# Interface substitutions in a minibinder against a DUF302 protein

The target, a bacterial DUF302 domain-containing protein: MDYGYQRNVDIPFDDVESSIREELQEQGFGILTEISVDETLKEKLDQDFRRYKILGACHPPTAFEALSSELEIGLLLPCNVTIWENEDGTVTISAINAEKMLGFTQRDDLEHLSVQVNDWLKAAVDAV

The starting design, a helical minibinder of 78 residues: NNENRRRALETSLRVVERYGPERFSERYRSSLAAAAELFAEAEDDPERQARVFRVFNRSFHAPPEDQLDGAELREAAR

Computed backbone of the complex, before any changes:
């Protein structure tokens, strides 16, 4: 299942997180939301889970154009980037496929945005 | 890469023009304009292009009281 662009790296989780945050900002994104999934599961269910973080990245001018076209597009925003620790100690970074995300709208006038966002997300992930 | 950074600046400029410059704050419009000009002027200096973009984005995503206008951005990116 191709939800997005994915890289596996042999870099410690905290360094991957710091790097991807910086690289997303280098592409013009701001980080608007953050969920530490493992901390939430421990807190709410007393379950141990691999380190797993979801970052919500946003390029505001792009989001403004999308939302100005259709308000319900906000159900698909922001662009999520996930980071999780694997059993072998490596870390996986995965960024949403914006073409699939915005393709849900079936709007041809948003295709150029999805292509640009995918290029930006891929560049950020590749730079970690 | 600087091609993606150029596209991000171009997208921002197009959004401002398409939806009406008067709808966007003078601070934002002036800092965006300054960043775009400096980025274009540094065409033969990729390190400077990246630095201009970084200064603009750090400012844009900062709290409002820390955001730069165009003149402040030109000074910070010098």
């Amino acid at each position: 299942m191709d939800y997005g662009y994915q890289r596996n790296v042999d870099i410690p989780f905290d360094d991957v997180e710091s790097s991807i945050r910086e690289e997303l900002q280098e592409q013009g994104f701001g980080i608007l939301t953050e969920i530490s999934v493992d901390e939430t599961l421990k807190e709410k269910l007393d379950q141990d889970f691999r380190r797993y973080k979801i970052l919500g990245a946003c390029h505001p001018p792009t989001a403004f154009e999308a939302l100005s076209s259709e308000l319900e597009i906000g159900l698909l925003l922001p662009c999520n980037v996930t980071i999780w620790e694997n059993e072998d100690g490596t870390v996986t970074i995965s960024a949403i496929n914006a073409e699939k995300m915005l393709g849900f709208t079936q709007r041809d006038d948003l295709e150029h945005l999805s292509v640009q966002v995918n290029d930006w997300l891929k560049a950020a992930v590749d730079a970690v | 890469n600087n091609e993606n950074r150029r596209r991000a600046l171009e997208t921002s400029l197009r959004v401002v023009e398409r939806y009406g410059p008067e709808r966007f704050s003078e601070r934002y419009r002036s800092s965006l304009a300054a960043a775009a000009e400096l980025f274009a002027e540094a065409e033969d200096d990729p390190e400077r292009q990246a630095r201009v973009f970084r200064v603009f984005n750090r400012s844009f995503h900062a709290p409002p009281e820390d955001q730069l206008d165009g003149a402040e951005l030109r000074e910070a990116a010098r």

The site comprised three stretches of the target. One ran from Gln25 to Leu32 and included acidic Glu26 and two glycines, Gly28 and Gly30. Another presented His59, Pro60, Pro61, Phe64 and Glu65, and the third was a helix bearing Gln116, Asp119 and Trp120. Binder helix 1 reached from Trp120 to Phe64, while helix 3 lay against the glycines and prolines. All structures and changes in binding were computational predictions, with no measurement to confirm them.

## The contact faces of helices 1 and 3

The first candidate, V15D+F53T+R54Y, was a far poorer predicted binder than the starting design. Binder Val15 had rested on target Pro61 and Phe64, Phe53 had covered Glu26 through Gly28, and Arg54 had formed a salt bridge with Glu26. The candidate could not be placed reliably on the target. A charge against a nonpolar patch, a lost aromatic ring and a broken ion pair could each have contributed.

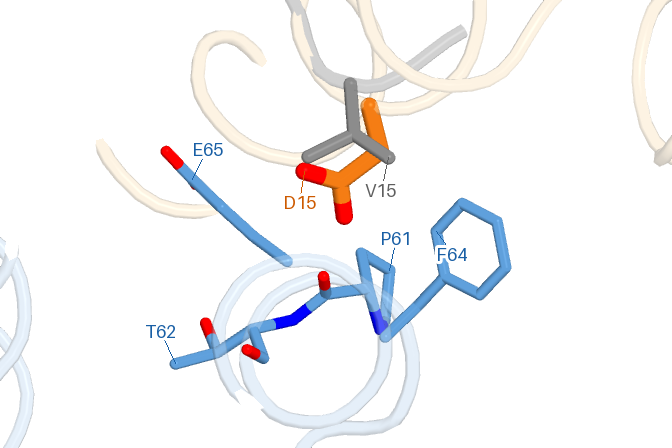
V15D laid onto the earlier design's pose near target Pro61, Phe64 and Glu65, with the old side chain gray, the new one orange and target residues blue. These views use one predicted model apiece and draw its polar contacts as dashes; the text goes by what most predictions agree on, which may be fewer bonds.

With A8T alone, the modelled interface deteriorated. Binder Ala8 had sat against target Trp120, and the threonine variant had no dependable binding position. The branched side chain may have been hard to accommodate in this particular sequence. The starting design was kept.

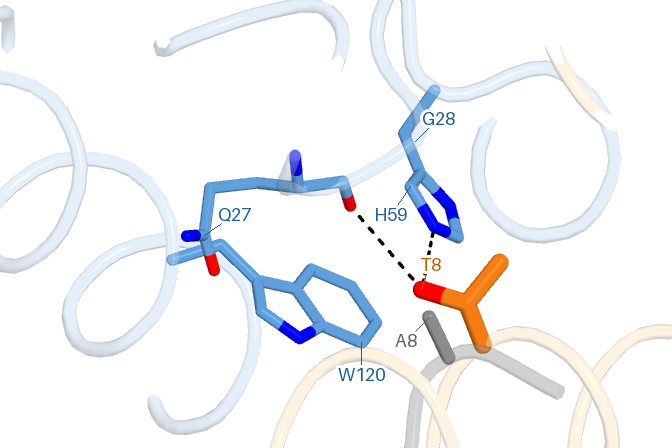
A8T beside target Gln27, Gly28, His59 and Trp120.

R18K+H61F was predicted to be beneficial and became the best design so far. Binder Lys18 preserved the salt bridge that arginine had made with target Glu65. Binder Phe61 gave up the histidine's hydrogen bonds to the backbone of target Gly28 and Gly30, but still lay against Phe29, Gly30 and Pro60. Elsewhere in the binder, Arg5 gained a hydrogen bond to the Glu26 backbone, Val15 reached Glu65, and Phe60 lost contact with Pro61. This candidate alone could not apportion the credit between its substitutions.

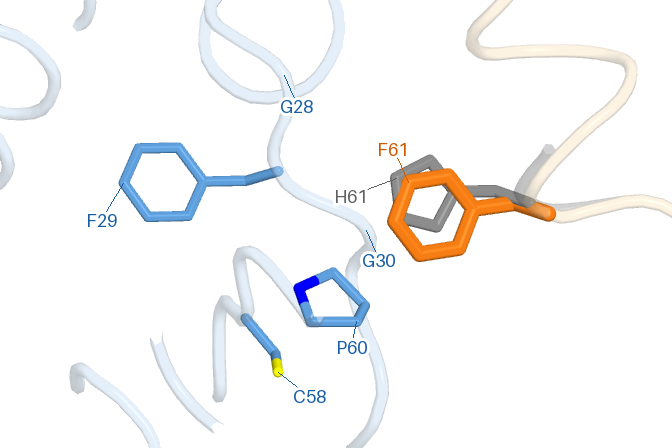
H61F with target Gly28, Phe29, Gly30 and Pro60.

A8H+Y19Q+N57Y, made on that new background, left the modelled interaction much weaker. Besides the contact of binder Ala8 with target Trp120, it altered Tyr19, which had spread over target Phe64, Glu65 and Ser68, and Asn57, which had touched Gly28 and hydrogen-bonded to the Gln25 backbone. No trustworthy complex emerged, so crowding by the new rings and loss of the tyrosine's surface remained only possible explanations.

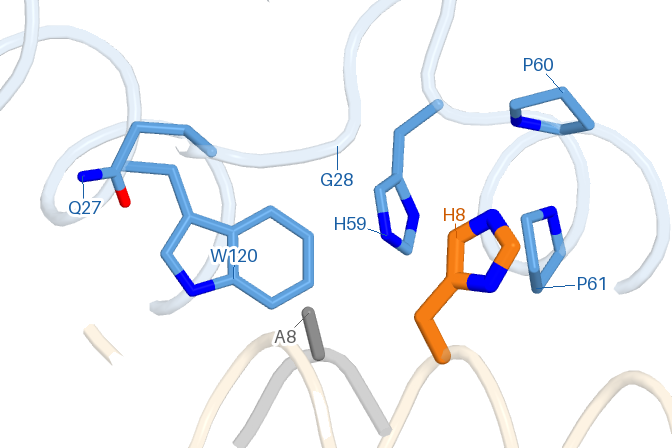
A8H among target Gln27, His59, Pro61 and Trp120.

The candidate A8I+K18Y was expected to be a much weaker binder. It put a bulky, branched residue where binder Ala8 had met target Trp120 and removed the charge that paired Lys18 with target Glu65. Its placement was uncertain, and either change might have been responsible.

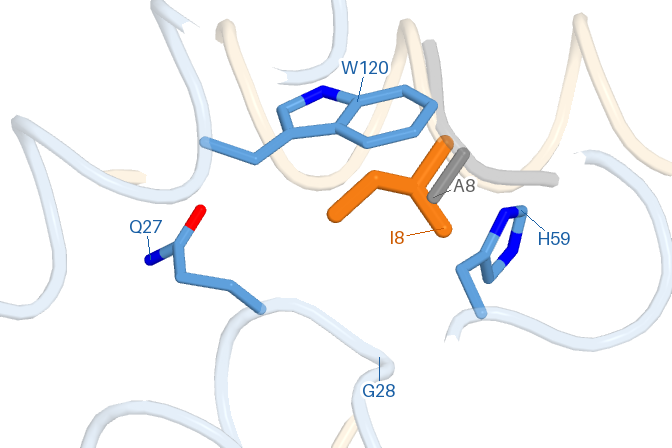
A8I near target Gln27, Gly28, His59 and Trp120.

## The acidic residues around the site

With R5K+V15L+K18H, the modelled interface deteriorated sharply. Binder Arg5 had engaged both the side chain and the backbone of target Glu26, Val15 had fitted against Pro61, Phe64 and Glu65, and Lys18 had paired with Glu65. The new contacts could not be assigned reliably. Although the substitutions looked conservative, leucine needs more room than valine, and histidine, mostly uncharged at neutral pH, is a poor stand-in for lysine in a salt bridge.

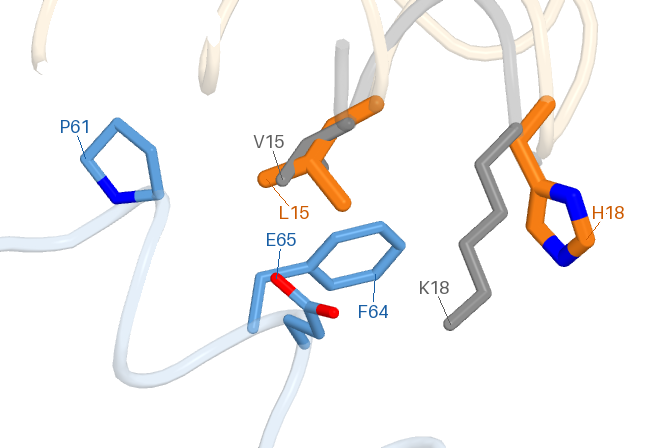
V15L and K18H opposite target Pro61, Phe64 and Glu65.

R7I+Y19D+R54D was predicted to be strongly deleterious. It removed the binder arginines that had paired with target Asp119 and Glu26, along with the tyrosine ring over Phe64, Glu65 and Ser68. No convincing bound arrangement was found. Repulsion was a plausible contributor, since both new aspartates replaced residues that had faced glutamates.

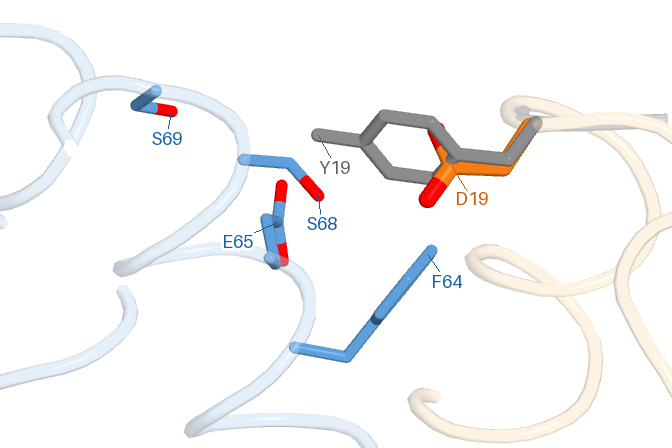
Y19D laid onto the earlier design's pose, with target Phe64, Glu65, Ser68 and Ser69.

The reversion K18R gave a poorer predicted binder, so lysine stayed. Both side chains formed a salt bridge with target Glu65, and the contacts therefore did not explain the difference. The comparison did isolate binder position 18, showing that lysine was preferred there when Phe61 was present.

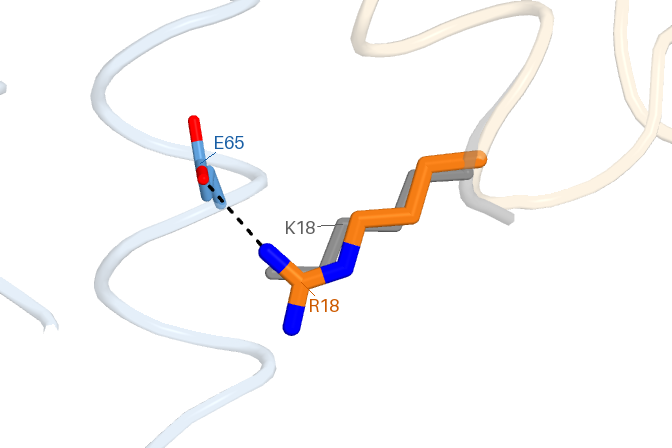
K18R next to target Glu65.

With R5K alone, the modelled interface improved, and this candidate became the best design so far. Binder Arg5 had made a salt bridge with target Glu26 and a hydrogen bond to its backbone, whereas Lys5 only grazed that residue. Binder Asn57 also lost its hydrogen bond to the target Gln25 backbone. These losses offered no explanation for the gain. The result did suggest that the trouble with R5K+V15L+K18H had come from the other two substitutions.

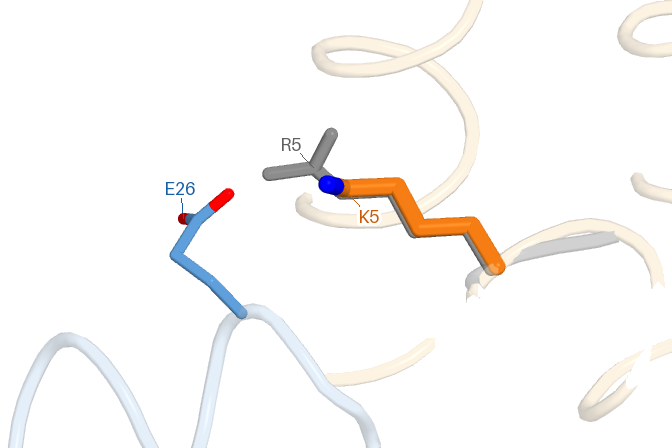
R5K next to target Glu26.

N4L+R54D made the modelled interaction weaker. Binder Asn4 had hydrogen-bonded to target Gln27 and the Asp119 backbone. Leucine lost those bonds, although it lay against Asp119 and Trp120 and kept the bond from its own backbone to Trp120. Binder Asp54 made no lasting contact where arginine had paired with Glu26. The missing polar interactions probably outweighed the return of the bond between binder Asn57 and target Gln25.

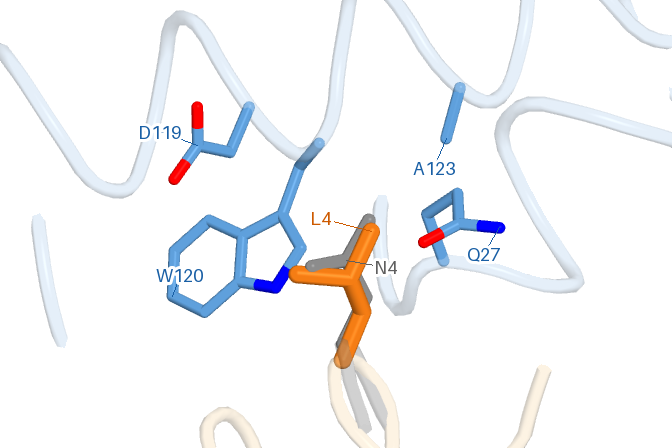
N4L with target Gln27, Asp119, Trp120 and Ala123.

K5R+R7E was predicted to be roughly neutral and was not carried forward. Binder Arg5 recovered its salt bridge and hydrogen bond with target Glu26, while Glu7 replaced a salt bridge to target Asp119 with a like charge nearby. The backbone of binder Asn4 also lost its bond to Trp120. Because arginine had been the less favored residue at position 5, the even result suggested that the ion pair at position 7 mattered little.

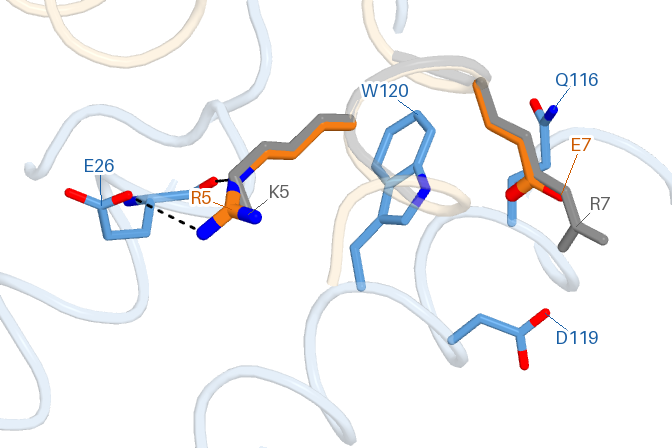
R7E and K5R with target Glu26, Gln116, Asp119 and Trp120.

## The center of the site, around target His59 and Pro60

A8T+F60M+A76R was expected to be a stronger binder and became the best design so far. Where binder Ala8 had touched target Trp120, Thr8 lay against His59 and hydrogen-bonded to both His59 and the Gln27 backbone. Binder Met60 only brushed target Pro60, on which phenylalanine had rested, and position 76, in helix 4, had no persistent target contact before or after. Binder Lys5 now made contact and a salt bridge with Glu26, and Thr11 reached Pro61, while Asn4 lost its bond to the Asp119 backbone and Val15 drew away from Glu65.

The threonine's hydrogen bonds were a tempting explanation, but A8T alone had been unfavorable in the starting design. Any benefit from it apparently depended on the accompanying or earlier substitutions, and none of the three could be credited separately.

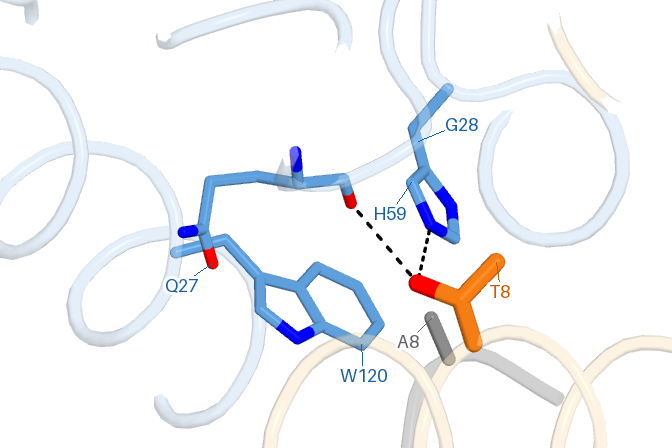
A8T with target Gln27, Gly28, His59 and Trp120.

R14A+F53D+F61W produced a far poorer predicted binder. Binder Arg14 had been paired with target Glu65, Phe53 had covered Glu26 through Gly28, and Phe61 had contacted Phe29, Gly30, Leu32 and Pro60. The candidate had no well-defined position on the target. The lost ion pair, an acid beside Glu26 and an oversized ring at position 61 were all possible causes.

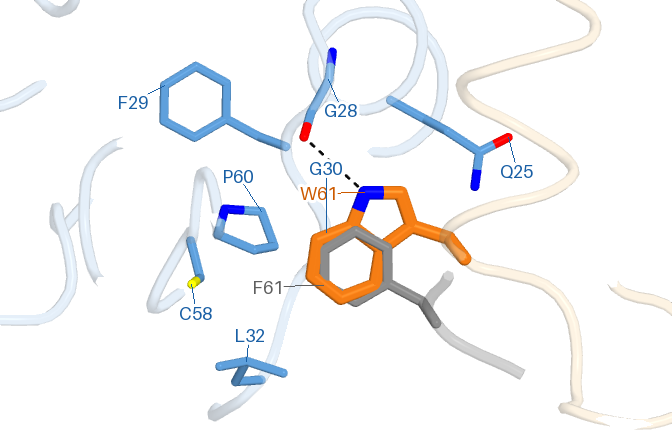
F61W among target Phe29, Gly30, Leu32 and Pro60.

After N4Q+T8G, the modelled interaction became much weaker. The longer binder Gln4 stayed against target Trp120 but hydrogen-bonded to Gln116 and Trp120 in place of Gln27. Gly8 lost the threonine's hydrogen bonds and scarcely reached His59 or Trp120, and binder Thr11 lost contact with Pro61. Glycine may have left a gap and loosened the helix, although its effect was not separated from that of glutamine.

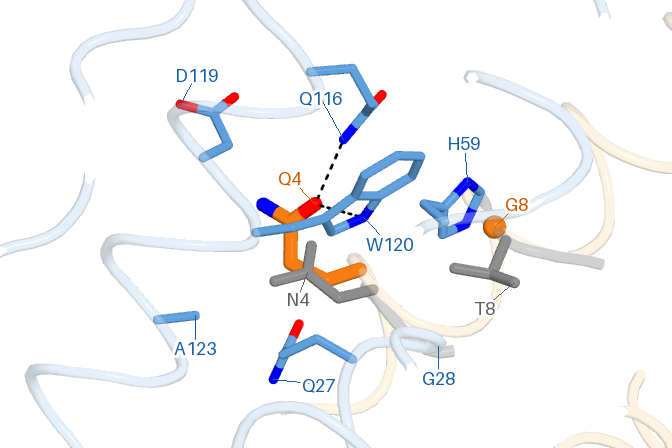
N4Q and T8G with target Gln27, His59, Gln116 and Trp120.

The reversion F61H was predicted to be deleterious. Binder His61 regained its hydrogen bonds to the backbone of target Gly28 and Gly30 and still met Phe29, Gly30 and Pro60, but it lacked the phenylalanine's contact with Leu32. This patch appeared to favor a nonpolar ring, perhaps because the histidine's hydrogen bonds did not repay the cost of removing it from water.

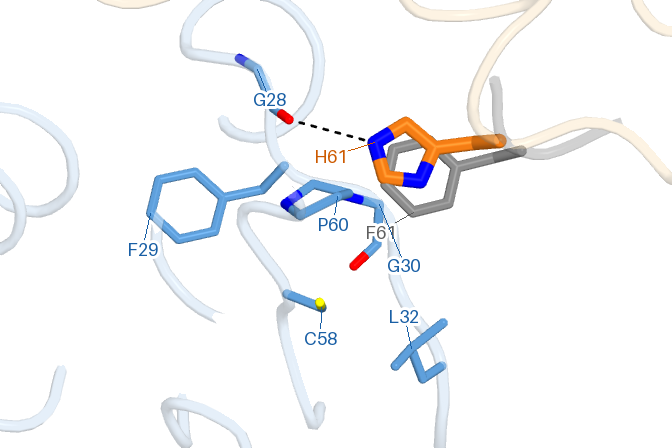
F61H with target Gly28, Phe29, Gly30, Leu32 and Pro60.

With T8Y, the modelled interface deteriorated greatly. Binder Tyr8 contacted target Gly28, His59 and Pro61 but made neither of the threonine's hydrogen bonds, and binder Lys5 no longer lay closely against Glu26. A large ring seemed ill suited to this position, consistent with the earlier candidates that carried histidine or isoleucine there.

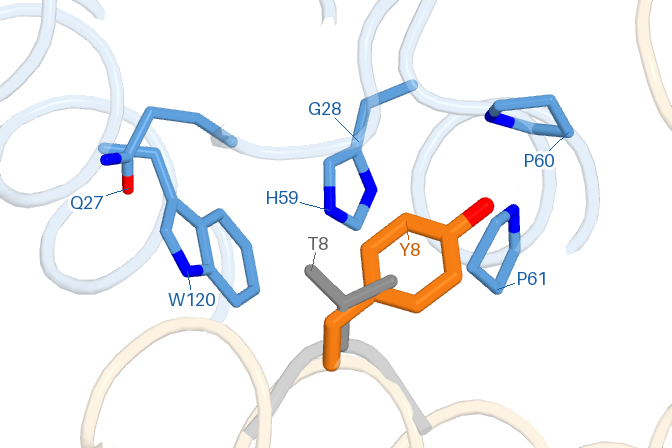
T8Y among target Gln27, Gly28, His59 and Pro61.

## The patch around target Phe64

Y19L+R58H was expected to be a much weaker binder. Binder Tyr19 had spanned target Phe64, Glu65 and Ser68, whereas leucine reached only Phe64. Binder His58 gained a hydrogen bond to target Gln25, which arginine had hardly touched, but Thr11 lost its bond to Gln116. Reduced coverage at position 19 was a plausible cause, though a cost from His58 could not be excluded.

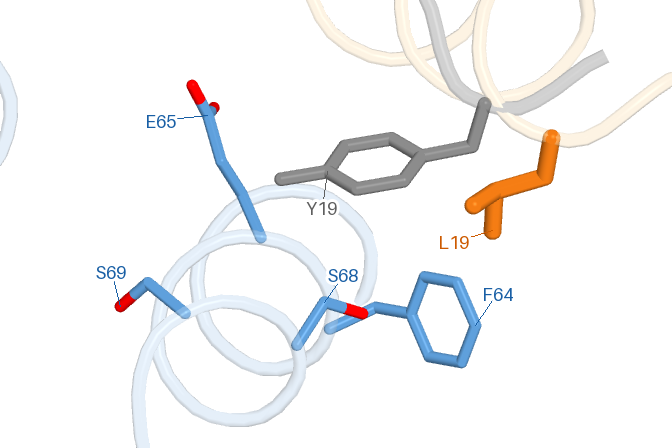
Y19L opposite target Phe64, Glu65, Ser68 and Ser69.

## The interface as a whole

The best design overall carried R5K+A8T+R18K+F60M+H61F+A76R. It was a far better predicted binder than the starting design, and its interface was modelled with confidence.

Its sequence: NNENKRRTLETSLRVVEKYGPERFSERYRSSLAAAAELFAEAEDDPERQARVFRVFNRSMFAPPEDQLDGAELRERAR

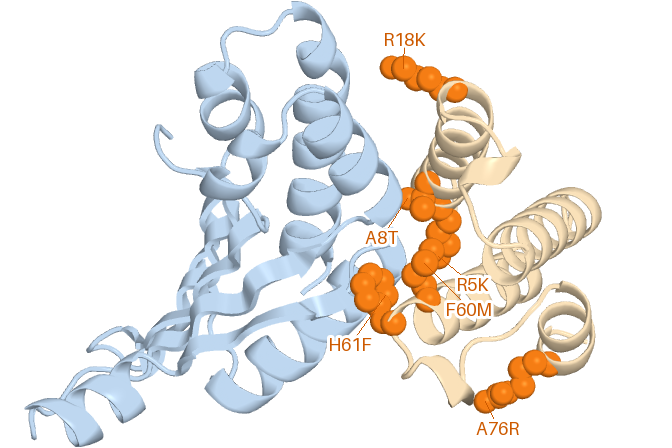
The whole final complex, with the target pale blue, the binder pale orange and the side chains that differ from the start as orange spheres.

The predictions favored a binder with compact side chains along the middle of the site. In helix 1 these were Asn4 against target Gln27 and Trp120, Thr11 and Ser12 against Pro61, and Val15 against Pro61 and Phe64. Position 8 called for a small side chain: alanine or, in a suitable background, a threonine bonded to target Gln27 and His59. In helix 3, Asn57 supplied hydrogen bonds to the backbone of target Gln25 and Phe29.

Around these, the favored designs placed aromatic rings and positive charges. Binder Phe61 covered target Phe29, Gly30, Leu32 and Pro60, Phe53 covered Glu26 through Gly28, and Tyr19 and Phe24 met Phe64. Binder Lys5 and Arg54 paired with target Glu26, and Arg14 and Lys18 with Glu65. Single substitutions supported phenylalanine over histidine at position 61, threonine over tyrosine at 8, and lysine over arginine at 5 and 18, while the other preferences rested on contacts or combined changes. The predictions argued against bulky residues or glycine at position 8, against removing the rings at 19 and 53, and against acidic side chains facing target Glu26 or the Phe64 and Glu65 patch.